# Variants of a minibinder against a Nocardioidaceae HMA domain

The target was an HMA domain-containing protein from Nocardioidaceae.

Target sequence: MSVQFEVRIDGMTCNRCVESVTNALGDLDGVHGVEVDLNPGAVSSARVTADQQLEPRVLRSTLAKAGFSIAREP

Starting binder sequence: SNYGARAAMIRLRGQTYLLEVASRDGRVIRAGAYLILNGDRDNRRPLSARELEELRDLIPEPYRRFYRRVLEFLRRVEAQ

Computed backbone of the complex, before any changes:
Amino acid sequence: MSVQFEVRIDGMTCNRCVESVTNALGDLDGVHGVEVDLNPGAVSSARVTADQQLEPRVLRSTLAKAGFSIAREP
Amino acid sequence: SNYGARAAMIRLRGQTYLLEVASRDGRVIRAGAYLILNGDRDNRRPLSARELEELRDLIPEPYRRFYRRVLEFLRRVEAQ
């Protein structure tokens, strides 16, 4: 079927950032849905629905190309 | 003022849809639903509340609350 996972994102400050992240993650192979929740001045999140968990390296590079970084986990 | 934004891109039966909401101080100030045409994010067609409603049974569980929020906003705008 599919899996859902969360990516926590630094550097999101505006609506255009939301669109950029949504597009970047949504274009990845096997991704069926992306929900992005913008929290200005804080860590934002994206919930991804995909065929399987994507490799952290792929997620990190995809977001970096769009100008964002993955927030560090506690 | 507290600005918030949420967007979802969902692939349904070979088509790509974009849903979005923007809010300020907890109040929704903009929402929309779009069909993305020919895989081109800049080529998007806005959906009416009726068209969005027709997708109801296709919306995956994780996105149903967000879908309902967008639909409610569009219904309210169109009723004016």

All structures and binding effects described here were computed, not measured.

## The first strand and the loop facing the target helix

The first step was A7S, in the binder's first strand, where Ala7 made a backbone hydrogen bond with target Val36. Predicted binding was about the same, and the mutation was not kept. Ser7 made the same bond, as expected for an interaction that needs no side chain, while binder Tyr3 lost contact with target Asn15.

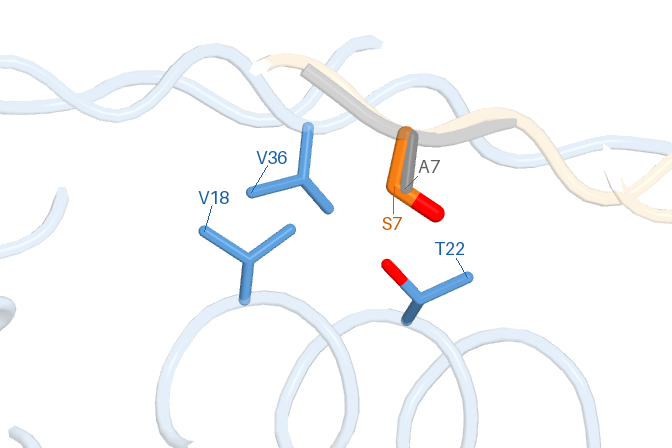
A7S, with the old side chain in gray, the new one in orange, and target Val18, Thr22 and Val36 in blue. Dashes in these pictures mark polar contacts in a single prediction; the text goes by what most predictions agree on, which may be fewer bonds.

Y3F removed the hydroxyl from binder Tyr3, which lay against target Asn15 and Leu38. This was neither a better nor a poorer predicted binder, so the starting design stayed. Phe3 only grazed target Leu38 and Pro40, suggesting that the original tyrosine contacts contributed little.

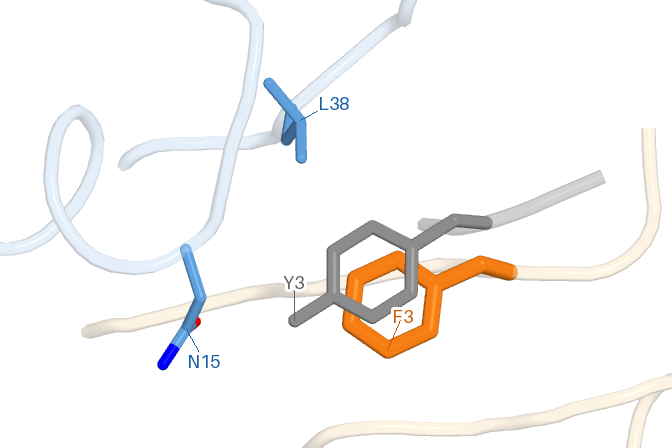
Y3F beside target Asn15 and Leu38.

R41N changed a binder loop arginine that hydrogen-bonded to Asn23 and formed a salt bridge with Asp27, both on the target helix. The prediction hardly moved, and the mutation was set aside. Asn41 still touched and hydrogen-bonded to Asn23, so the lost salt bridge appeared dispensable.

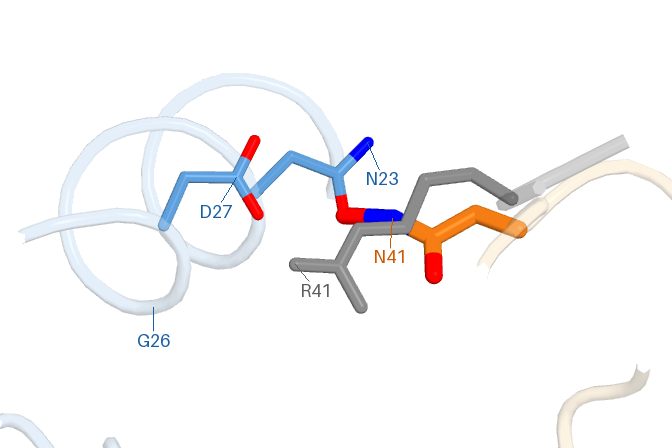
R41N with target Asn23, Gly26 and Asp27.

A22E+R41F replaced the same arginine along with binder Ala22, a second-strand residue with no consistent target contact. The pair gave a far better predicted binder and became the best design so far. Phe41 lay against target Glu19 and Asn23, and Glu22 reached target Asn15. Binder Ala5 also met Asn15, while binder Tyr3 traded its packing there for a hydrogen bond to that residue's backbone. An aromatic ring covering the helix surface and a closer fit around Asn15 could both have helped, but neither mutation was tested alone.

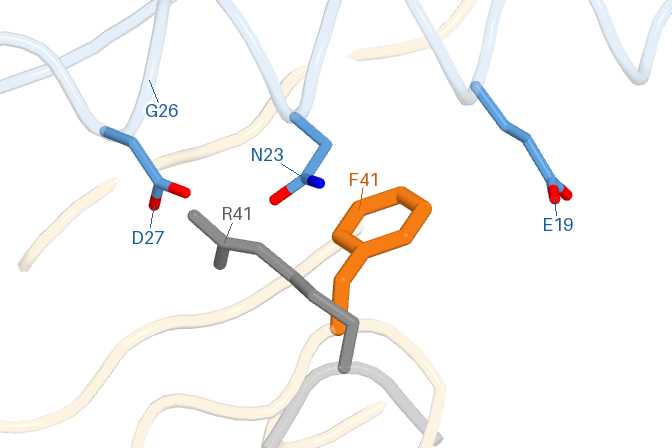
R41F with target Glu19, Asn23, Gly26 and Asp27.

## Along the target's edge strand

Y63W enlarged Tyr63 in the binder's second helix. The tyrosine rested on target Gly33, Glu35 and Thr49, and hydrogen-bonded to Thr49 and the backbone of Gly33 and Val34. The result was a far poorer predicted binder than the best design so far. Trp63 still touched Gly33 and Thr49 but made none of those bonds, and binder Pro62 lost contact with target Gln4, as did binder Tyr3 and Ala5 with target Asn15. The bulkier indole probably could not sit where the phenol had.

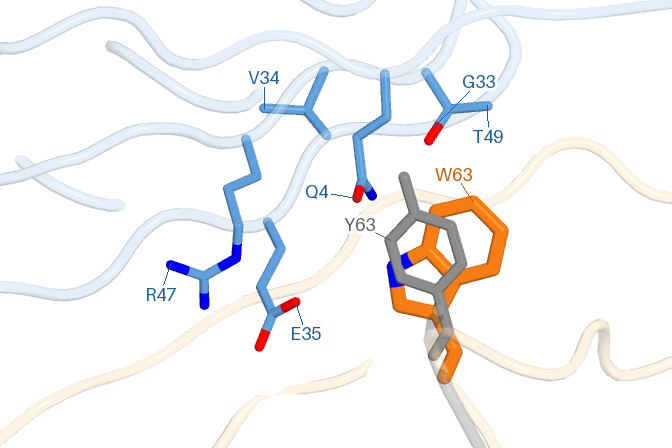
Y63W among target Gly33, Val34, Glu35 and Thr49.

Binder Met9, changed by M9Y, touched target Gly26 and paired its backbone with target Val34. Tyrosine here made a poorer predicted binder. Tyr9 kept both interactions and added target Thr22, so the contacts alone did not explain the loss. A rigid ring may have fitted against the helix less comfortably than flexible methionine.

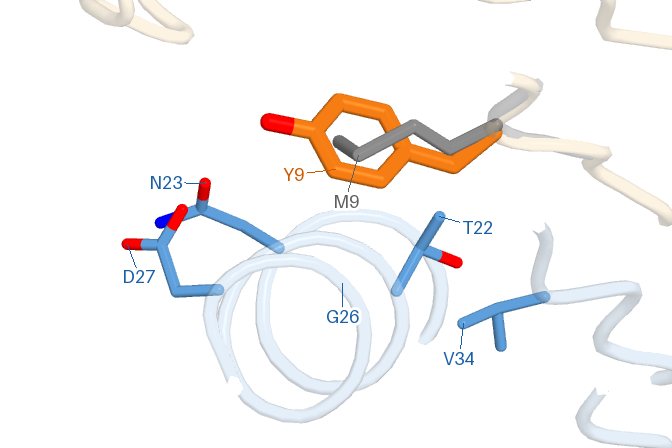
M9Y with target Thr22, Gly26 and Val34.

Further along the binder strand came R11F. Arg11 hydrogen-bonded to the backbone of target Gly26 and Val31, and both touched target His32 and paired with its backbone. This variant was a much poorer predicted binder. Phe11 kept the pairing and lay against Val31 and His32, but the side-chain hydrogen bonds were gone. Binder Met9 also left Gly26, and binder Tyr3 and Ala5 lost their contacts with target Asn15. Arginine likely anchored this end of the strand by donating hydrogen bonds to backbone carbonyls, which a phenyl ring cannot do.

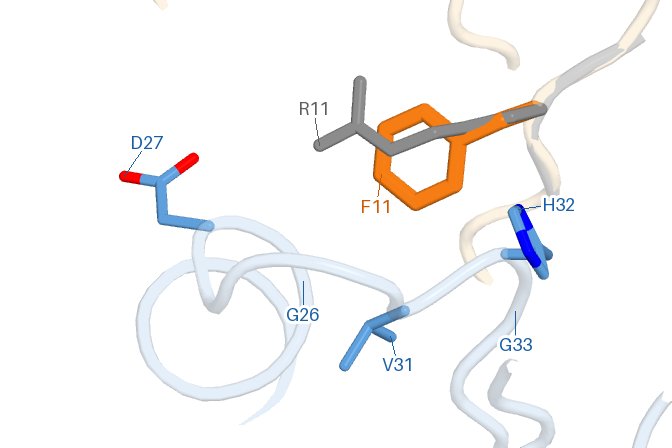
R11F near target Gly26, Val31 and His32.

Y63T put a short hydroxyl-bearing side chain in place of the binder tyrosine that spanned target Gly33, Val34, Glu35 and Thr49. It yielded a poorer predicted binder. Thr63 only brushed Glu35, and although binder Met9 gained contact with Gly33, binder Arg6 and Pro62 lost packing against target Asp37 and Gln4, respectively. Threonine was presumably too short to deliver its hydroxyl to the target backbone.

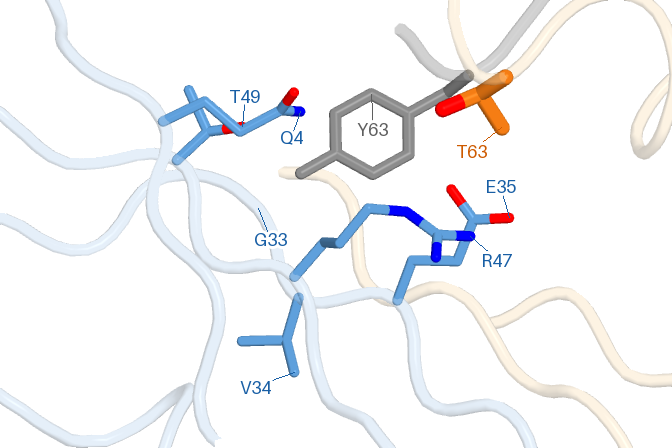
Y63T with target Gly33, Val34, Glu35 and Thr49.

The next step combined R6K+F41V. Binder Arg6 formed salt bridges with target Glu35 and Asp37, close to the like charge of target Arg47, while binder Phe41 covered target Glu19 and Asn23. Together the mutations made a far poorer predicted binder. Lys6 reproduced the arginine's contacts, but Val41 reached only Asn23, and binder Met9 shifted from target Gly26 to Asn23. Reduced coverage of the helix was a plausible cause, though this step did not separate the two changes.

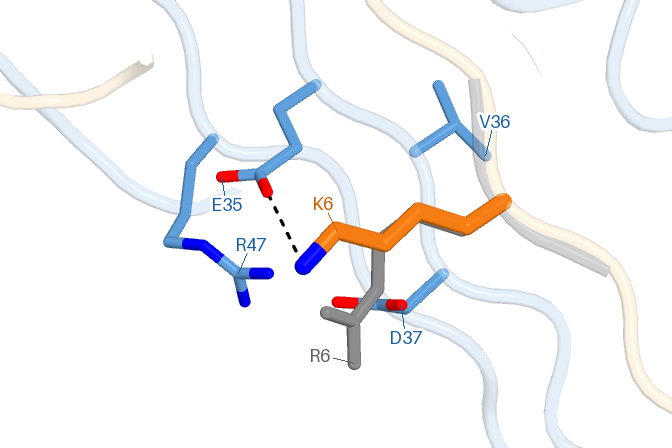
R6K beside target Glu35, Asp37 and Arg47.

F66Y added a hydroxyl to Phe66, in the binder's second helix, which had only a glancing contact with target Glu35. A far poorer predicted binder resulted. Tyr66 lay against Glu35 and hydrogen-bonded to it and to target Asp37, while binder Arg6 lost Glu35 and binder Tyr3 lost its bond to target Asn15. The new hydrogen bonds may not have repaid the cost of stripping water from the hydroxyl and carboxylates.

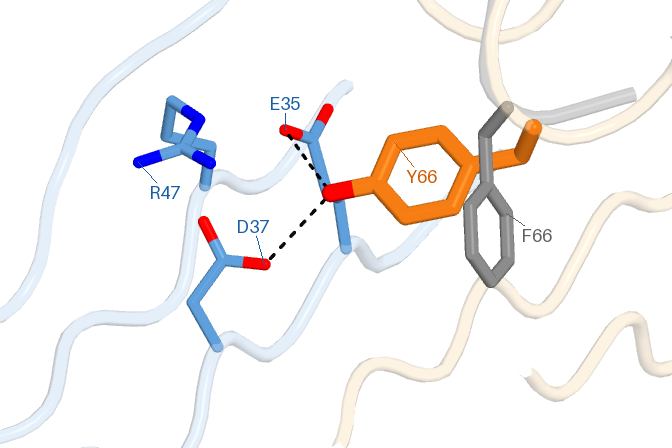
F66Y with target Glu35, Asp37 and Arg47.

R6N removed the binder charge that paired with target Glu35 and Asp37. The variant was about as good a predicted binder as the best design so far, which stayed in place. Asn6 made just a hydrogen bond to Asp37. The salt bridges thus seemed worth little overall, perhaps because repulsion from target Arg47 offset them.

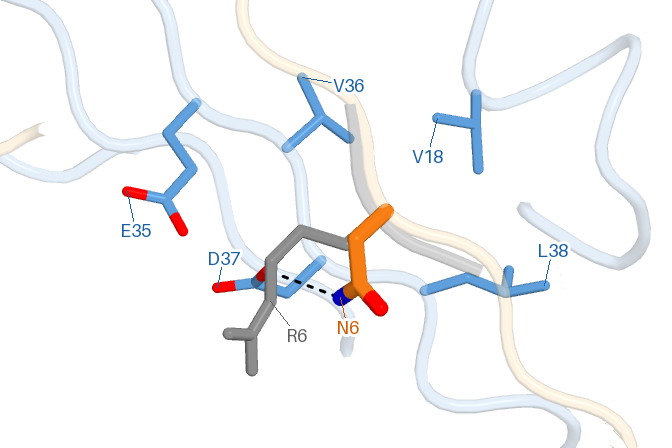
R6N with target Glu35, Val36, Asp37 and Leu38.

With Y63Q, a flexible amide replaced the binder ring that sat over target Gly33, Glu35 and Thr49 and bonded to the strand's backbone. This was a far poorer predicted binder. Gln63 made only marginal contact with Glu35, suggesting that a polar group could not hold the site without the ring to position it. The contacts did not explain why glutamine fared worse than threonine.

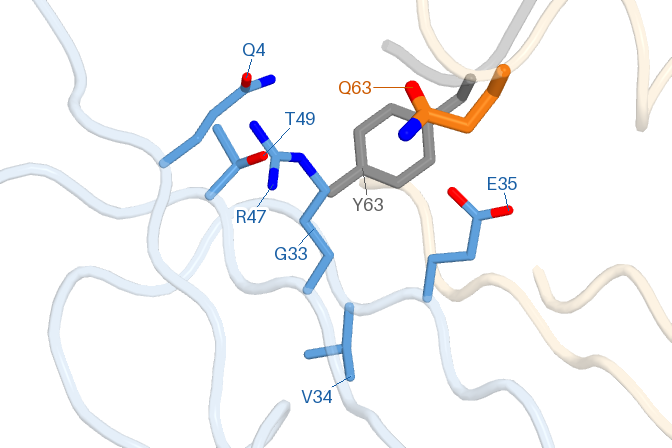
Y63Q among target Gly33, Val34, Glu35 and Thr49.

M9N+E20L altered binder Met9, which touched target Gly26, and binder Glu20, a second-strand residue lying against the like-charged target Glu19. The double mutant was a much poorer predicted binder. Asn9 kept the backbone bond with target Val34 but touched target Thr22 instead of Gly26, and Leu20 stayed against Glu19. Binder Ala7 also gained Thr22, while binder Tyr3 and Glu22 lost their contacts with target Asn15. A short polar residue may have filled methionine's space badly, although the leucine could have contributed too.

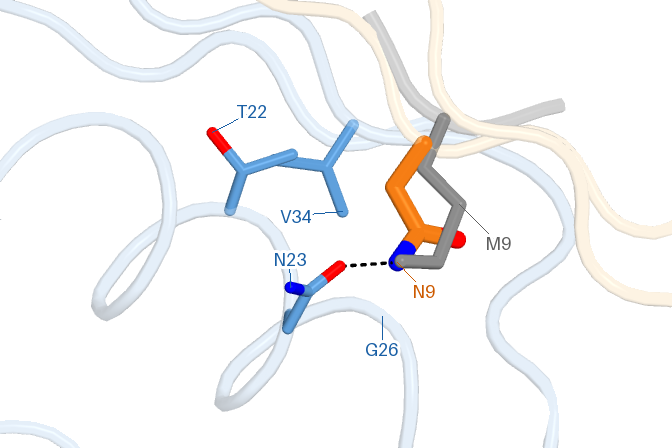
M9N with target Thr22, Asn23, Gly26 and Val34.

Y63F deleted only the hydroxyl through which binder Tyr63 bonded to target Gly33, Val34 and Thr49. That was enough to make a poorer predicted binder. Phe63 remained against those residues and target Glu35, but without hydrogen bonds. Taken with the other substitutions here, this suggested that the site needed both a ring of this size and its polar tip.

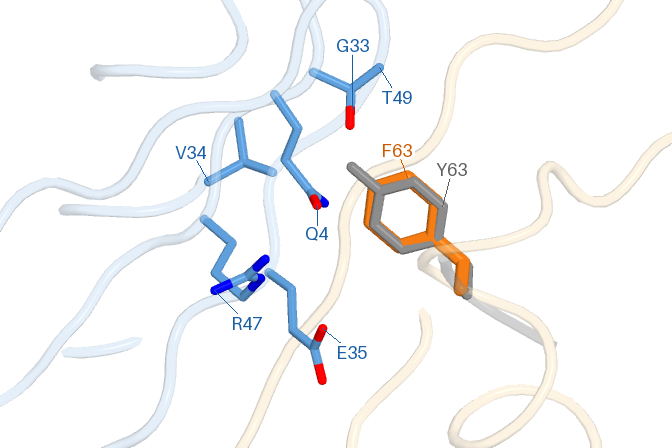
Y63F beside target Gly33, Val34, Glu35 and Thr49.

## The start of the target helix

Y3E+E22N changed two binder residues near target Asn15. Tyr3 bonded to its backbone and touched target Cys14 and Leu38, while Glu22 rested against it. The combination was a poorer predicted binder. Asn22 hydrogen-bonded to Asn15, but Glu3 merely skimmed target Pro40. Binder Ala5 and Phe41 lost target Asn15 and Glu19, respectively, and binder Arg11 gained a salt bridge with target Asp27. The lost packing probably outweighed the new polar contacts, with neither mutation clearly responsible.

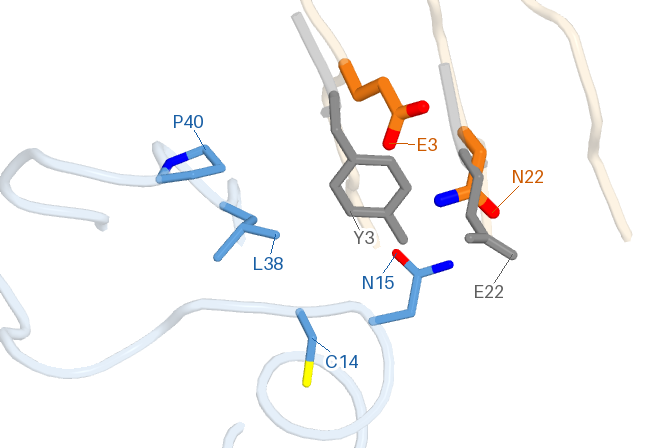
Y3E+E22N with target Cys14, Asn15, Leu38 and Pro40.

E20T shortened and neutralized binder Glu20, the acidic neighbor of target Glu19. It produced a better predicted binder and was carried forward with A22E+R41F. Thr20 scarcely reached Glu19, and binder Tyr3 lost its bond to the target Asn15 backbone, so relief of charge repulsion was the likeliest benefit. Leucine had removed that charge too, but M9N may have masked any gain.

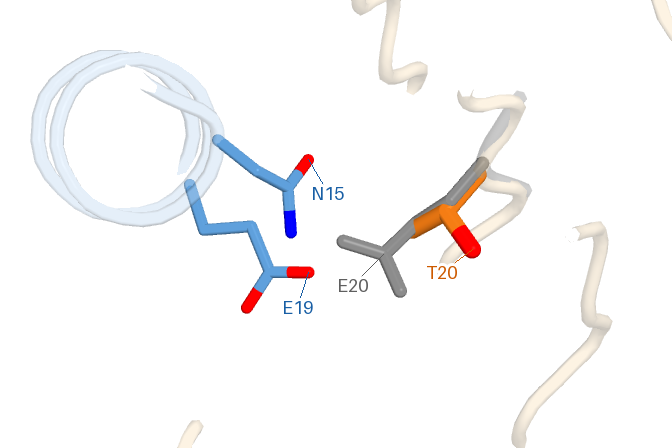
E20T near target Asn15 and Glu19.

## The middle of the strand pairing

I10F enlarged binder Ile10, a first-strand residue in faint contact with target His32 and Gly33. The variant was a better predicted binder and became the best design so far. Phe10 touched the same residues just as lightly, so its own contacts did not explain the gain. Binder Ala7 and Met9 now met target Thr22, while binder Phe41 lost contact with it. Binder Arg11 also lost its packing against His32, and binder Tyr63 its bond to Gly33. The ring may have acted indirectly, by adjusting how the strand sat.

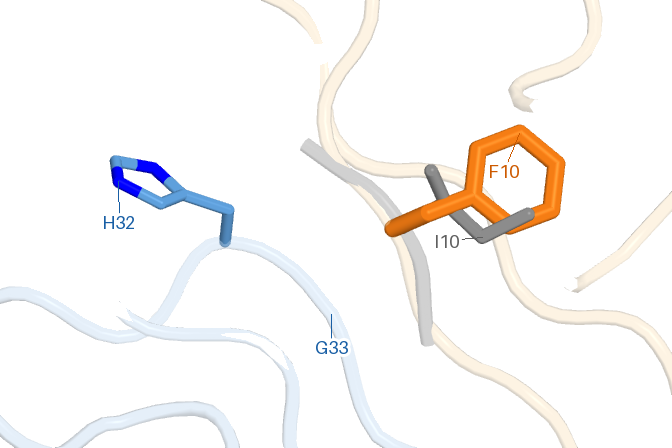
I10F beside target His32 and Gly33.

A8H+M9T changed adjacent binder residues: Ala8, against target Glu35, and Met9, which touched target Thr22 and Gly26 and paired with the target Val34 backbone. This was a far poorer predicted binder. The complex could not be modelled reliably, so no new contacts could be assigned. Crowding by histidine and the loss of methionine's reach were both possible causes.

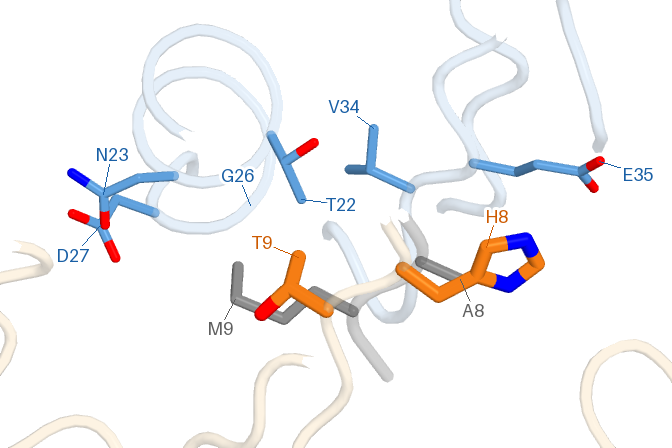
A8H+M9T with target Thr22, Gly26, Val34 and Glu35.

## The interface as a whole

The best design overall carried I10F+E20T+A22E+R41F. It was a far better predicted binder than the start, with a confidently modelled interface.

Final binder sequence: SNYGARAAMFRLRGQTYLLTVESRDGRVIRAGAYLILNGDFDNRRPLSARELEELRDLIPEPYRRFYRRVLEFLRRVEAQ

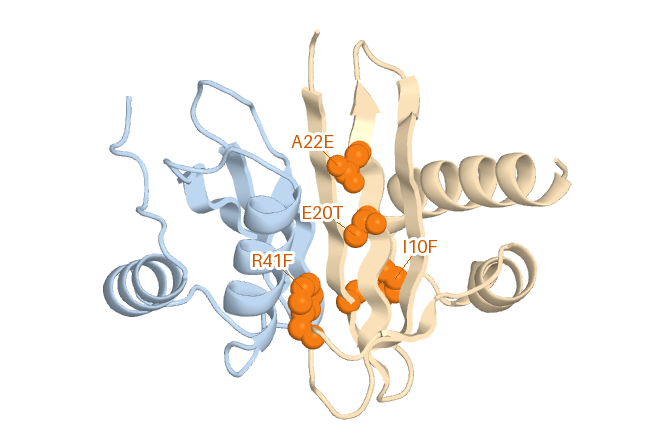
The final complex, with the target in pale blue, the binder in pale orange, and side chains that differ from the start as orange spheres.

The predictions favored a binder strand whose residues 5, 7, 9 and 11 paired backbones with target Leu38, Val36, Val34 and His32. Three binder side chains appeared to secure that pairing: flexible, nonpolar Met9 against the target helix, Arg11 donating hydrogen bonds to the backbone of target Gly26 and Val31, and Tyr63 offering both ring and hydroxyl to the target strand. Toward the helix, they favored binder Phe41 together with Glu22, and a small neutral residue at binder position 20, opposite target Glu19. Phenylalanine was also preferred to isoleucine at binder position 10, despite little direct contact.

The binder tolerated phenylalanine at position 3, asparagine at 6 and serine at 7, and the salt bridges from positions 6 and 41 seemed to matter little. The predictions disfavored an acid facing target Glu19, a hydroxyl on binder Phe66, and every variant tried that replaced binder Met9, Arg11 or Tyr63.